# Mutating a minibinder against a CHAD domain protein

The target was a CHAD domain superfamily protein from Pseudomonadaceae.

Target sequence: MLVDELIEQMVALEAELQACGKRLEARSDGEALHDLRVAVRRLRSILRPLRDLPDIGALEEVAAAVGHRSTSLRDTEVLIQELAARERPELGESRRQGLEAGYDALLAGPEWLLLRNALAAWPAICREARREGKLKGLGKHIRKELAKQRRKLGRELRDPNHDRHRLRVRIKRVRYAAEVYPDLSDLPDKAPKRLKEAQSALGDWHDCIQWLQRAGQEADLQPLCTAWRQALVDAEQRLDQALKPLLKAFPAD

Starting binder sequence: MAEEEEEIRLKPLKKFLKSWKEFRKYKKKNGRKGDKNIKRIEKILKKLIKRHEEYLKKKKKKKK

Folding the sequences together gives this model.
């Protein structure tokens, strides 16, 4: 039952990723890369609790490679949107040609080809692992791994010296795991809402950090730094406001 | 309980094996350590390809 459900989800993700790739190749809409990355993120969330089952979990590394290869492209798309919002669309336009070349490089790249081939083969790999008895108790295993992530989040939220970048990653992992394994995640009643709010605040904070770092390397962005420093201050305040209710939703044990 | 042995498409398995070997070479060339999963996946794929080839041999004998 669970194994069959995983196979069905992976087949569906294969089709979705193929469709996103075709949309990106054709430039048919501006959401193609975002949707591709959402699908890769969902794929990684399915596979992450399976990483110590190397037969079926090794695909996570392949999905991660595509995510990492596409990160700078997505960051540039978000920056272009920010520059337009700051009434500096000319700075975004100068970066658009790099996006076009980057889309082509991603789709022609070895990581994308590997992911497509791995997804096509994954059902057979998964069925073989089941035949060999390696997937007994898979639901209990996934629940246990997700519980480890929840406990790590609770500890990191209570650490007075927590690293905001690591906390952002942990929050995303816990939230997305609950989306793909709702029956195995055992989240407290208010946690899903608080995770979403905290993730949004951390995202705003992270974007400001990234834009300021990029301005240190790309001189034409320097005029925006005063506004981005103010936005960072505002984002830090909103983040503090979002983390307190999240901490309460993850009681200490 | 239904029989779990389904016909395995050989072409996707061979494509994955080829792509995985190329990915492994790329990771080594760029100073990233390979992990044991890389070698284990190659063994799994070779095993699946061999098992499928034996399945096809049995299927051809039955059609006679």
């Amino acid at each position: 039952m669970l194994v069959d459900e995983l196979i069905e989800q992976m087949v569906a993700l294969e089709a979705e990723l193929q469709a996103c790739g075709k949309r990106l190749e054709a430039r048919s809409d501006g959401e193609a890369l975002h949707d591709l990355r959402v699908a890769v993120r969902r794929l990684r969330s399915i596979l992450r609790p399976l990483r110590d089952l190397p037969d079926i979990g090794a695909l996570e590394e392949v999905a991660a490679a595509v995510g990492h290869r596409s990160t700078s492209l997505r960051d540039t798309e978000v920056l272009i949107q920010e520059l337009a919002a700051r009434e500096r669309p000319e700075l975004g336009e100068s970066r658009r040609q790099g996006l076009e070349a980057g889309y082509d490089a991603l789709l022609a790249g070895p990581e994308w080809l590997l992911l497509r081939n791995a997804l096509a083969a994954w059902p057979a790999i998964c069925r073989e692992a089941r035949r060999e008895g390696k997937l007994k108790g898979l639901g209990k295993h996934i629940r246990k791994e997700l519980a480890k992530q929840r406990r790590k989040l609770g500890r990191e939220l209570r650490d007075p010296n927590h690293d905001r970048h690591r906390l952002r990653v942990r929050i995303k992992r816990v939230r997305y795991a609950a989306e793909v394994y709702p029956d195995l995640s055992d989240l407290p009643d208010k946690a899903p809402k608080r995770l979403k709010e905290a993730q949004s605040a951390l995202g705003d904070w992270h974007d400001c950090i990234q834009w300021l770092q990029r301005a240190g390397q790309e001189a034409d962005l320097q005029p925006l730094c005063t506004a981005w420093r103010q936005a960072l201050v505002d984002a830090e305040q909103r983040l503090d406001q979002a983390l307190k209710p999240l901490l309460k939703a993850f009681p200490a044990d | 309980m239904a029989e779990e042995e389904e016909e395995i498409r050989l072409k996707p398995l061979k494509k994955f094996l080829k792509s995985w070997k190329e990915f492994r070479k790329y990771k080594k060339k760029n100073g990233r350590k390979g992990d044991k999963n890389i070698k284990r996946i190659e063994k799994i794929l070779k095993k699946l390809i061999k098992r499928h080839e034996e399945y096809l041999k049995k299927k051809k004998k039955k059609k006679k």

All structures and effects described here came from computational predictions of the binding interface, and none was measured.

## 1. Tyr26 to His and Ile41 to Asn

Against the target, mutating the binder's Tyr26 to His and Ile41 to Asn made for a worse predicted binder. Tyr26, in the first helix, had only grazed the target's Glu111, and histidine found no lasting partner. In the second helix, Asn41 rested on the target's Ala58 as isoleucine had. A polar amide is a poor match for an alanine methyl group, which may explain the loss, although the two mutations could not be separated.

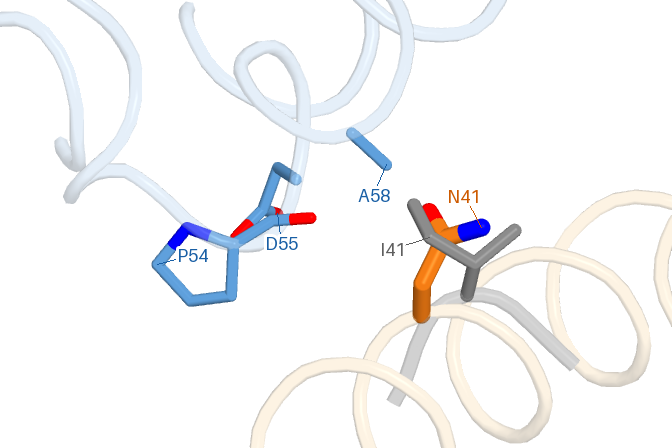
Ile41 to Asn near the target's Pro54, Asp55 and Ala58, with the old side chain in gray, the new one in orange and target residues in blue. Each close-up shows one of several predicted models, with close polar atoms joined by dashes; a bond that most other predictions lack is treated as absent in the text.

## 2. Leu48 to Phe

The Leu48 to Phe mutant was predicted to bind the target worse than the parent sequence. Leucine had lain against the target's Ile125 and Glu128 from the binder's second helix. The mutant could not be placed reliably on the target, so there were no new contacts to explain why one hydrophobic side chain did worse than another here.

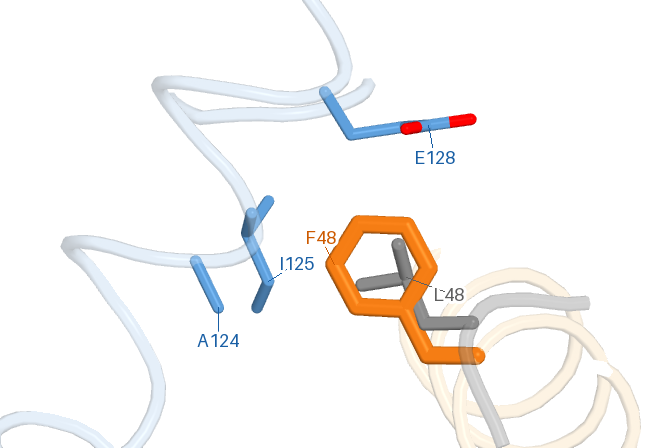
Leu48 to Phe beside the target's Ala124, Ile125 and Glu128.

## 3. Phe16 to Leu and Trp20 to Tyr

Applied to the parent sequence, Phe16 to Leu with Trp20 to Tyr strongly disfavored predicted binding. Both positions lay in the first helix. Phe16 had spread across the target's Leu114, Asn117, Ala118, Ala121 and Ile125, while Trp20 had met its Val62 and Leu114. No dependable complex emerged. Shrinking both side chains probably left this largely nonpolar surface poorly covered, but either could have been responsible.

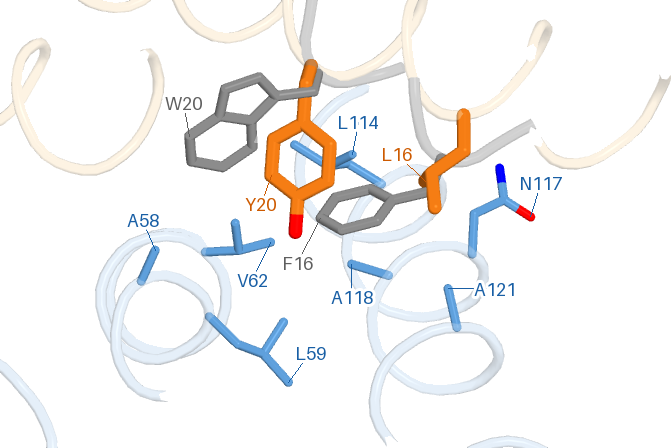
Phe16 to Leu and Trp20 to Tyr, with the target's Val62, Leu114, Asn117, Ala118 and Ala121.

## 4. Leu13 to Ala, Phe16 to Tyr and Asn37 to Ser

Predicted binding after Leu13 to Ala, Phe16 to Tyr and Asn37 to Ser deteriorated. In the parent sequence, Leu13 brushed the target's Ala121 and Ala124, Phe16 covered the neighboring patch, and Asn37, in the second helix, leaned on the target's Pro54. The mutant's position on the target was uncertain, leaving no way to tell whether the shorter side chains or the added ring hydroxyl mattered.

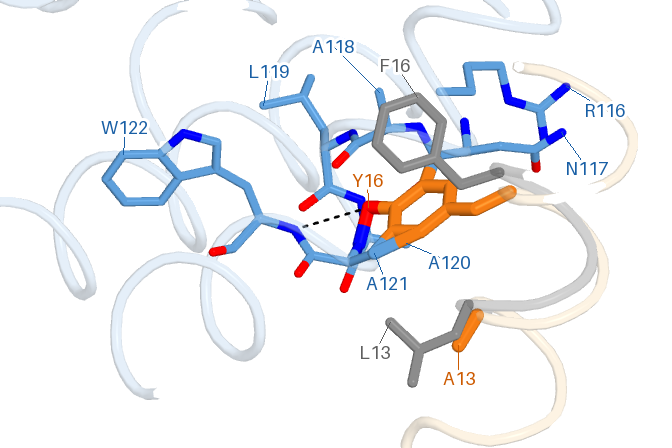
Phe16 to Tyr and Leu13 to Ala along the target's helix from Arg116 to Trp122.

## 5. Glu6 to Val and Asp35 to Thr

Glu6 to Val with Asp35 to Thr made for an essentially unchanged binder in the prediction. Valine gave up a salt bridge from the first helix to the target's Arg127, and the binder's Arg9 now lay against that like-charged residue. In the loop, threonine replaced an acid near the target's Glu61 and hydrogen-bonded to it. The loss and the gain may have canceled, and the parent sequence was retained.

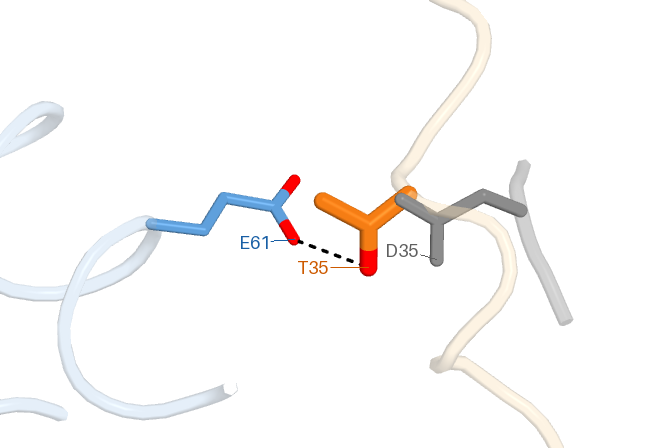
Asp35 to Thr next to the target's Glu61.

## 6. Leu13 to Lys, Phe23 to Tyr and Ile41 to Val

The mutant carrying Leu13 to Lys, Phe23 to Tyr and Ile41 to Val was expected to bind the target much worse. Phe23, in the first helix, had touched the target's Ala65 and Leu114, and Ile41 its Ala58. The new arrangement was too uncertain to interpret. Lysine brought a charge to a position facing the target's Ala121 and Ala124, a plausible liability, though it was not tested alone.

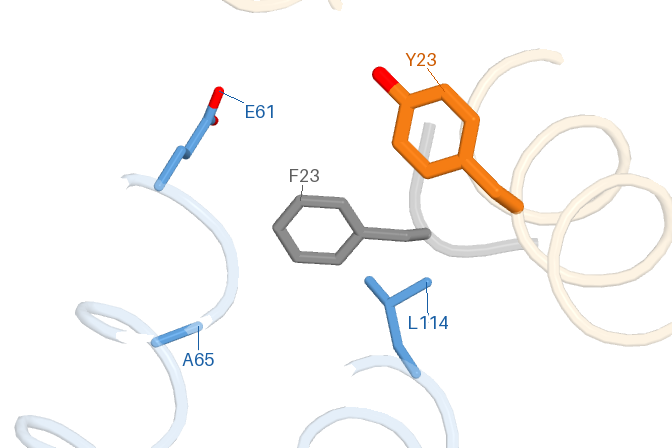
Phe23 to Tyr, laid onto the earlier design's pose, with the target's Glu61, Ala65 and Leu114.

## 7. Phe23 to Tyr, Arg40 to Val and Leu48 to Phe

In the prediction, combining Phe23 to Tyr, Arg40 to Val and Leu48 to Phe was roughly binding-neutral. Tyr23 left the target's Ala65 for Pro110 and Glu111 while holding on to Leu114. Phe48 kept leucine's partners, Ile125 and Glu128, but Val40 scarcely reached the target's Pro54, where arginine had rested. Salt bridges from the binder's Lys27 to the target's Glu61 and from Lys47 to Glu132 disappeared, perhaps offsetting the new packing. The parent sequence stayed.

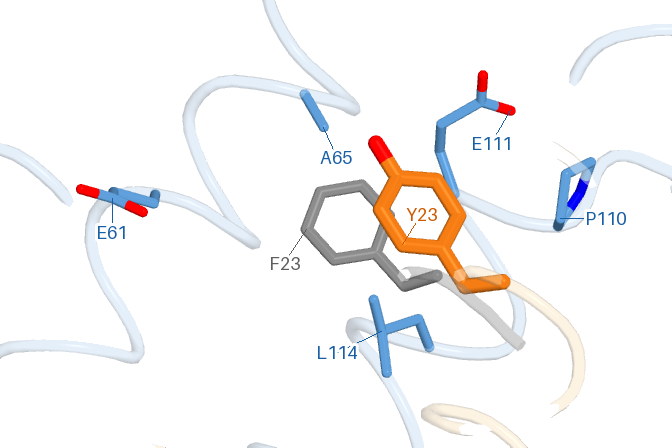
Phe23 to Tyr with the target's Glu61, Ala65, Pro110, Glu111 and Leu114.

## 8. Ser19 to Arg

With Ser19 to Arg, modelled binding deteriorated sharply. This first-helix serine had nestled against the target's Leu114 and hydrogen-bonded to its Asn117. The arginine mutant had no trustworthy docked structure. The likeliest reading was that the helices came too close here to admit a long, charged side chain, and that the serine's hydrogen bond was missed as well.

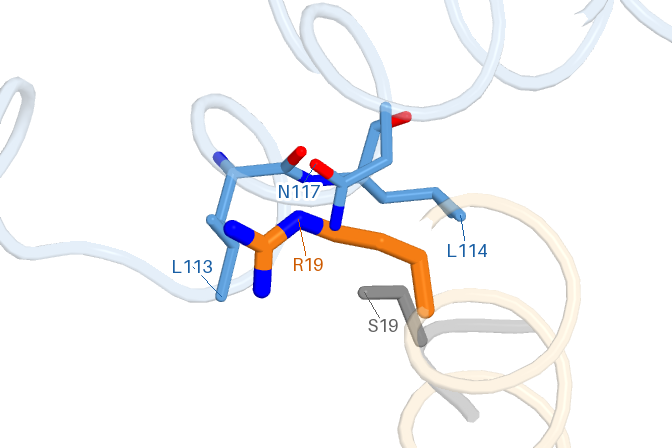
Ser19 to Arg, laid onto the earlier design's pose, with the target's Leu113, Leu114 and Asn117.

## 9. Pro12 to Arg, Phe16 to Tyr and Asp35 to Ser

Together, Pro12 to Arg, Phe16 to Tyr and Asp35 to Ser made for a better predicted binder. Arg12 kept the contact with the target's Ala120 while replacing a proline, which tends to disturb helices. Tyr16 covered the same patch as phenylalanine. Ser35 exchanged a likely repulsion from the target's Glu61 for a hydrogen bond, and the binder's Ser19 gained packing against the target's Leu113 and Asn117. No single mutation could be credited, and all three entered the new parent sequence.

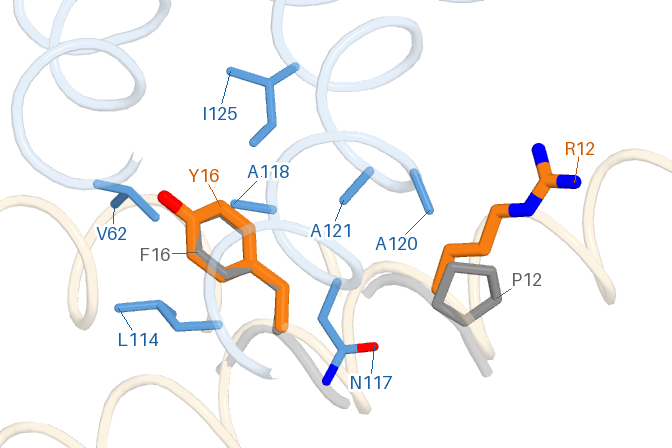
Phe16 to Tyr and Pro12 to Arg, with the target's Leu114, Asn117, Ala118, Ala120, Ala121 and Ile125.

## 10. Arg40 to Asp and Leu45 to Asp

The Arg40 to Asp and Leu45 to Asp mutant was predicted to bind far worse than the new parent sequence. Arg40 had lain on the target's Pro54 and formed a salt bridge with Asp55, albeit near the like-charged Lys134. Leu45, also in the second helix, had lightly touched the target's Ile125. Neither aspartate held a stable contact. One put an acid near an acid, and the other put a charge in what was probably a greasy environment.

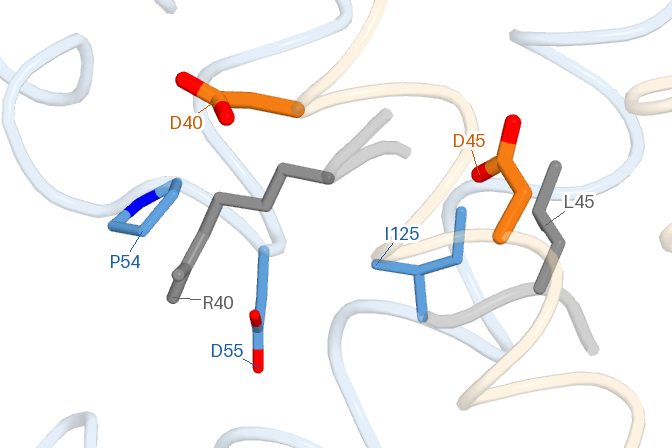
Arg40 to Asp and Leu45 to Asp, with the target's Pro54, Asp55 and Ile125.

## 11. Asn37 to Lys and Arg40 to Asp

Applied to the parent sequence, Asn37 to Lys with Arg40 to Asp was about neutral for predicted binding. Position 37 traded its contact with the target's Ala58 for a glancing one with the target's Arg51. Asp40 lost the salt bridge and only skimmed the target's Pro54, which the binder's Ile44 now met. Tolerance of Asp40 here pointed to Asp45 as the main problem in the previous mutant, although Lys37 might have compensated. Neither mutation was kept.

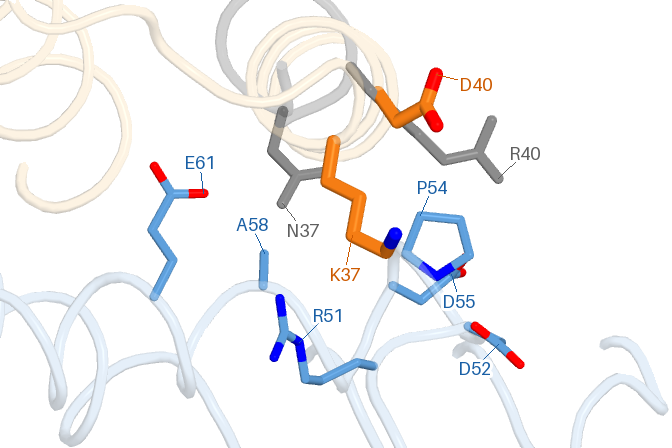
Asn37 to Lys and Arg40 to Asp, with the target's Arg51, Asp52, Pro54, Asp55 and Ala58.

## 12. Ser35 to Asp and Asn37 to Asp

Computed binding after Ser35 to Asp and Asn37 to Asp deteriorated. The loop lost its hydrogen bond to the target's Glu61, position 37 came away from the target's Ala58, and neither aspartate settled on a partner. With Asp55 and Glu61 on this stretch of the target, the added negative charge was probably unwelcome.

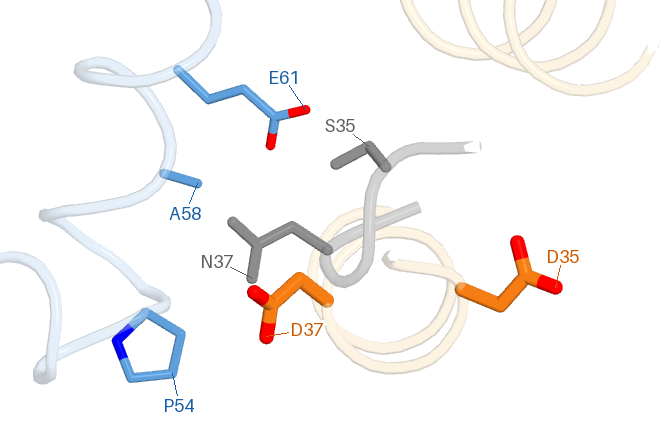
Asn37 to Asp and Ser35 to Asp, with the target's Pro54, Ala58 and Glu61.

## 13. Tyr16 to Arg

Against the target, Tyr16 to Arg made for a much worse predicted binder. The tyrosine ring had spanned the patch formed by the target's Leu114, Asn117, Ala118, Ala121 and Ile125, and with arginine the binding mode became uncertain. That patch offered no acid to pair with a guanidinium group, and a flexible chain was presumably a poor substitute for a flat ring.

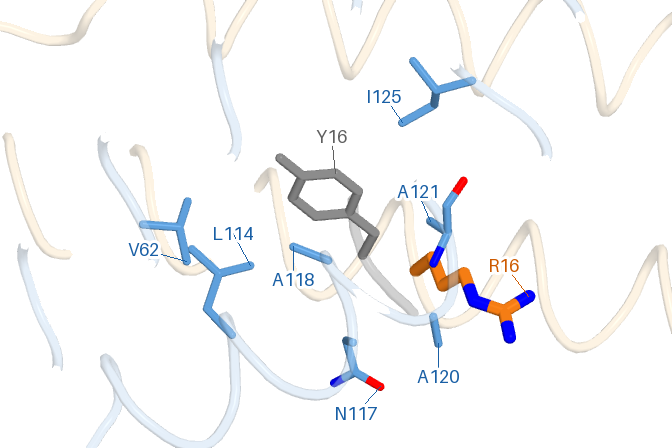
Tyr16 to Arg, with the target's Leu114, Asn117, Ala118, Ala121 and Ile125.

## 14. Tyr16 to Leu

The Tyr16 to Leu mutant was predicted to bind the target far worse. It also yielded no reliable complex, even though leucine suited the nonpolar character of the surface around the target's Ala118 and Ala121. Hydrophobicity alone therefore seemed insufficient. Phenylalanine and tyrosine had both reached from the target's Leu114 to Ile125, suggesting a need for the breadth of an aromatic ring.

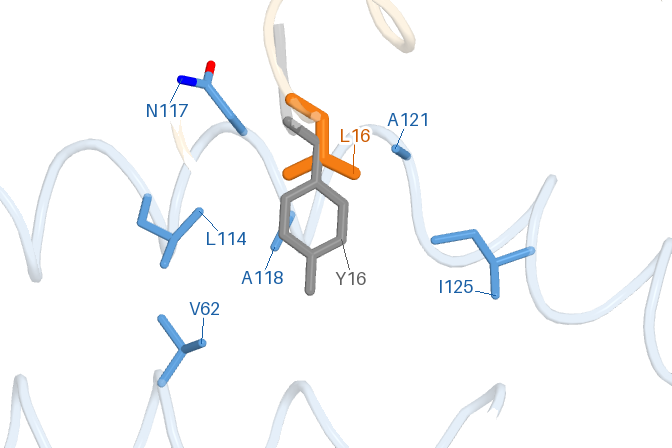
Tyr16 to Leu, with the target's Val62, Leu114, Ala118, Ala121 and Ile125.

## 15. Phe23 to Tyr and Leu48 to Phe

Applied to the parent sequence, Phe23 to Tyr with Leu48 to Phe favored predicted binding. Tyr23 added the target's Glu111 to existing contacts with Pro110 and Leu114, and Phe48 lay on its Ile125 and Glu128. The binder's Leu13 also engaged the target's Ile125, while Lys15 lost a backbone hydrogen bond to the target's Asn117.

Both mutations were carried forward. Phe48 alone had hurt the starting design, and the pair had been neutral there alongside Val40, so their value apparently depended on the surrounding sequence.

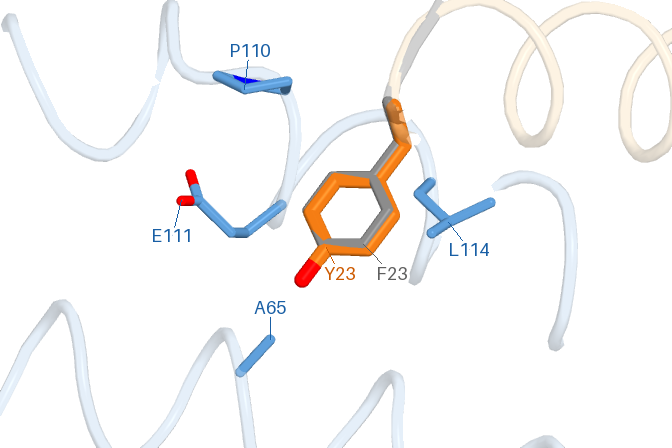
Phe23 to Tyr with the target's Ala65, Pro110, Glu111 and Leu114.

## 16. Tyr23 to Glu, Lys27 to His and Asn37 to Pro

After Tyr23 to Glu, Lys27 to His and Asn37 to Pro, predicted binding fell steeply. Tyr23 had covered the target's Pro110, Glu111 and Leu114, Lys27 had just reached its Glu61, and Asn37 had met its Ala58. The mutant lacked a credible placement. Swapping a ring for an acid beside Glu111 could have done this, as could a proline in the second helix.

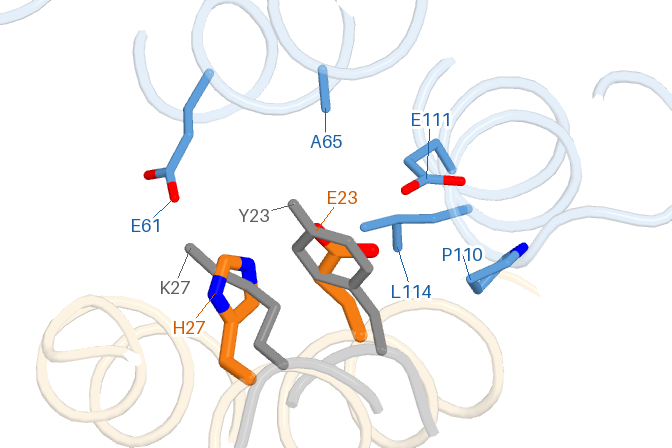
Tyr23 to Glu and Lys27 to His, laid onto the earlier design's pose, with the target's Glu61, Pro110, Glu111 and Leu114.

## 17. Trp20 to Leu

On its own, Trp20 to Leu made for a better predicted binder. Leucine kept the contact with the target's Leu114, and new packing appeared elsewhere: the binder's Ser19 against the target's Leu113, Ile38 against Glu61, and Ile41 against Asp55. A compact aliphatic side chain may have let both helices settle more closely than the bulky indole allowed. This mutant became the parent sequence.

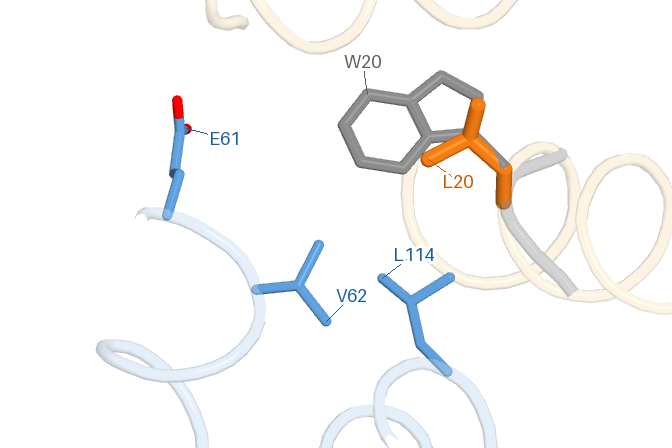
Trp20 to Leu with the target's Glu61, Val62 and Leu114.

## 18. Leu13 to Val, Phe48 to Leu and Arg51 to His

The mutant with Leu13 to Val, Phe48 to Leu and Arg51 to His was expected to bind the target worse. Val13 lost the target's Ile125 and only brushed Ala121 and Ala124. Leu48 retained the ring's partners, but His51, shorter and mostly uncharged, gave up second-helix salt bridges to the target's Glu128 and Glu132. The lost packing and charge pairing were both plausible causes, and the parent sequence stood.

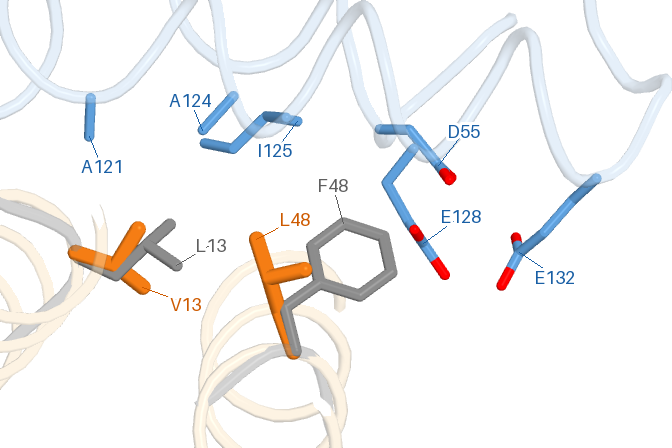
Phe48 to Leu and Leu13 to Val, with the target's Ala121, Ala124, Ile125, Glu128 and Glu132.

## The final design and what the target wants

The best design was mutant 17, which had a confidently modelled interface and was predicted to bind far better than the start. It carried Pro12 to Arg, Phe16 to Tyr, Trp20 to Leu, Phe23 to Tyr, Asp35 to Ser and Leu48 to Phe.

Final binder sequence: MAEEEEEIRLKRLKKYLKSLKEYRKYKKKNGRKGSKNIKRIEKILKKFIKRHEEYLKKKKKKKK

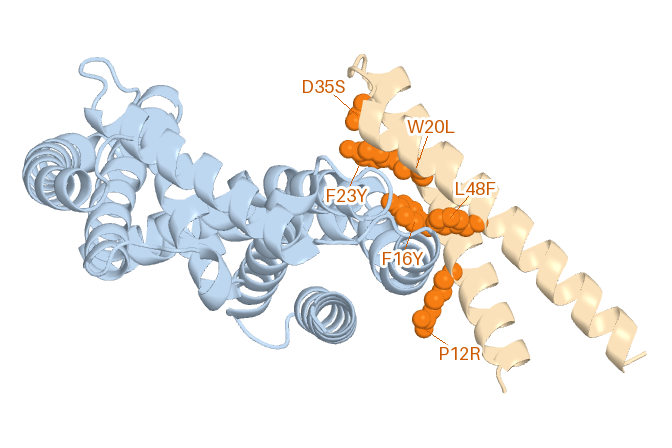
The whole final complex, with the target in pale blue, the binder in pale orange and side chains that differ from the start as orange spheres.

On the binder's first helix, the predictions favored an aromatic ring at position 16 across the target's surface from Leu114 to Ile125, a small serine at 19 bonded to its Asn117, and leucine rather than tryptophan at 20 against its Leu114. These had the clearest support, from single mutations. Combined mutations also pointed to Arg12 over the target's Ala120, Leu13 by its Ile125, and Tyr23 by its Pro110 and Glu111.

In the loop and second helix, the predictions favored a small hydroxyl-bearing residue at 35 facing the target's Glu61, hydrophobic side chains at 41, 45 and 48, and arginine at 51 opposite the target's Glu128 and Glu132. Phenylalanine at 48 was preferred only in combination, and position 40 appeared fairly tolerant.

The predictions argued against leucine or arginine at 16 and arginine at 19. Less directly, they disfavored charge at 13 or 45, and acids at 23, 35 or 37, where the binder approached acidic residues of the target.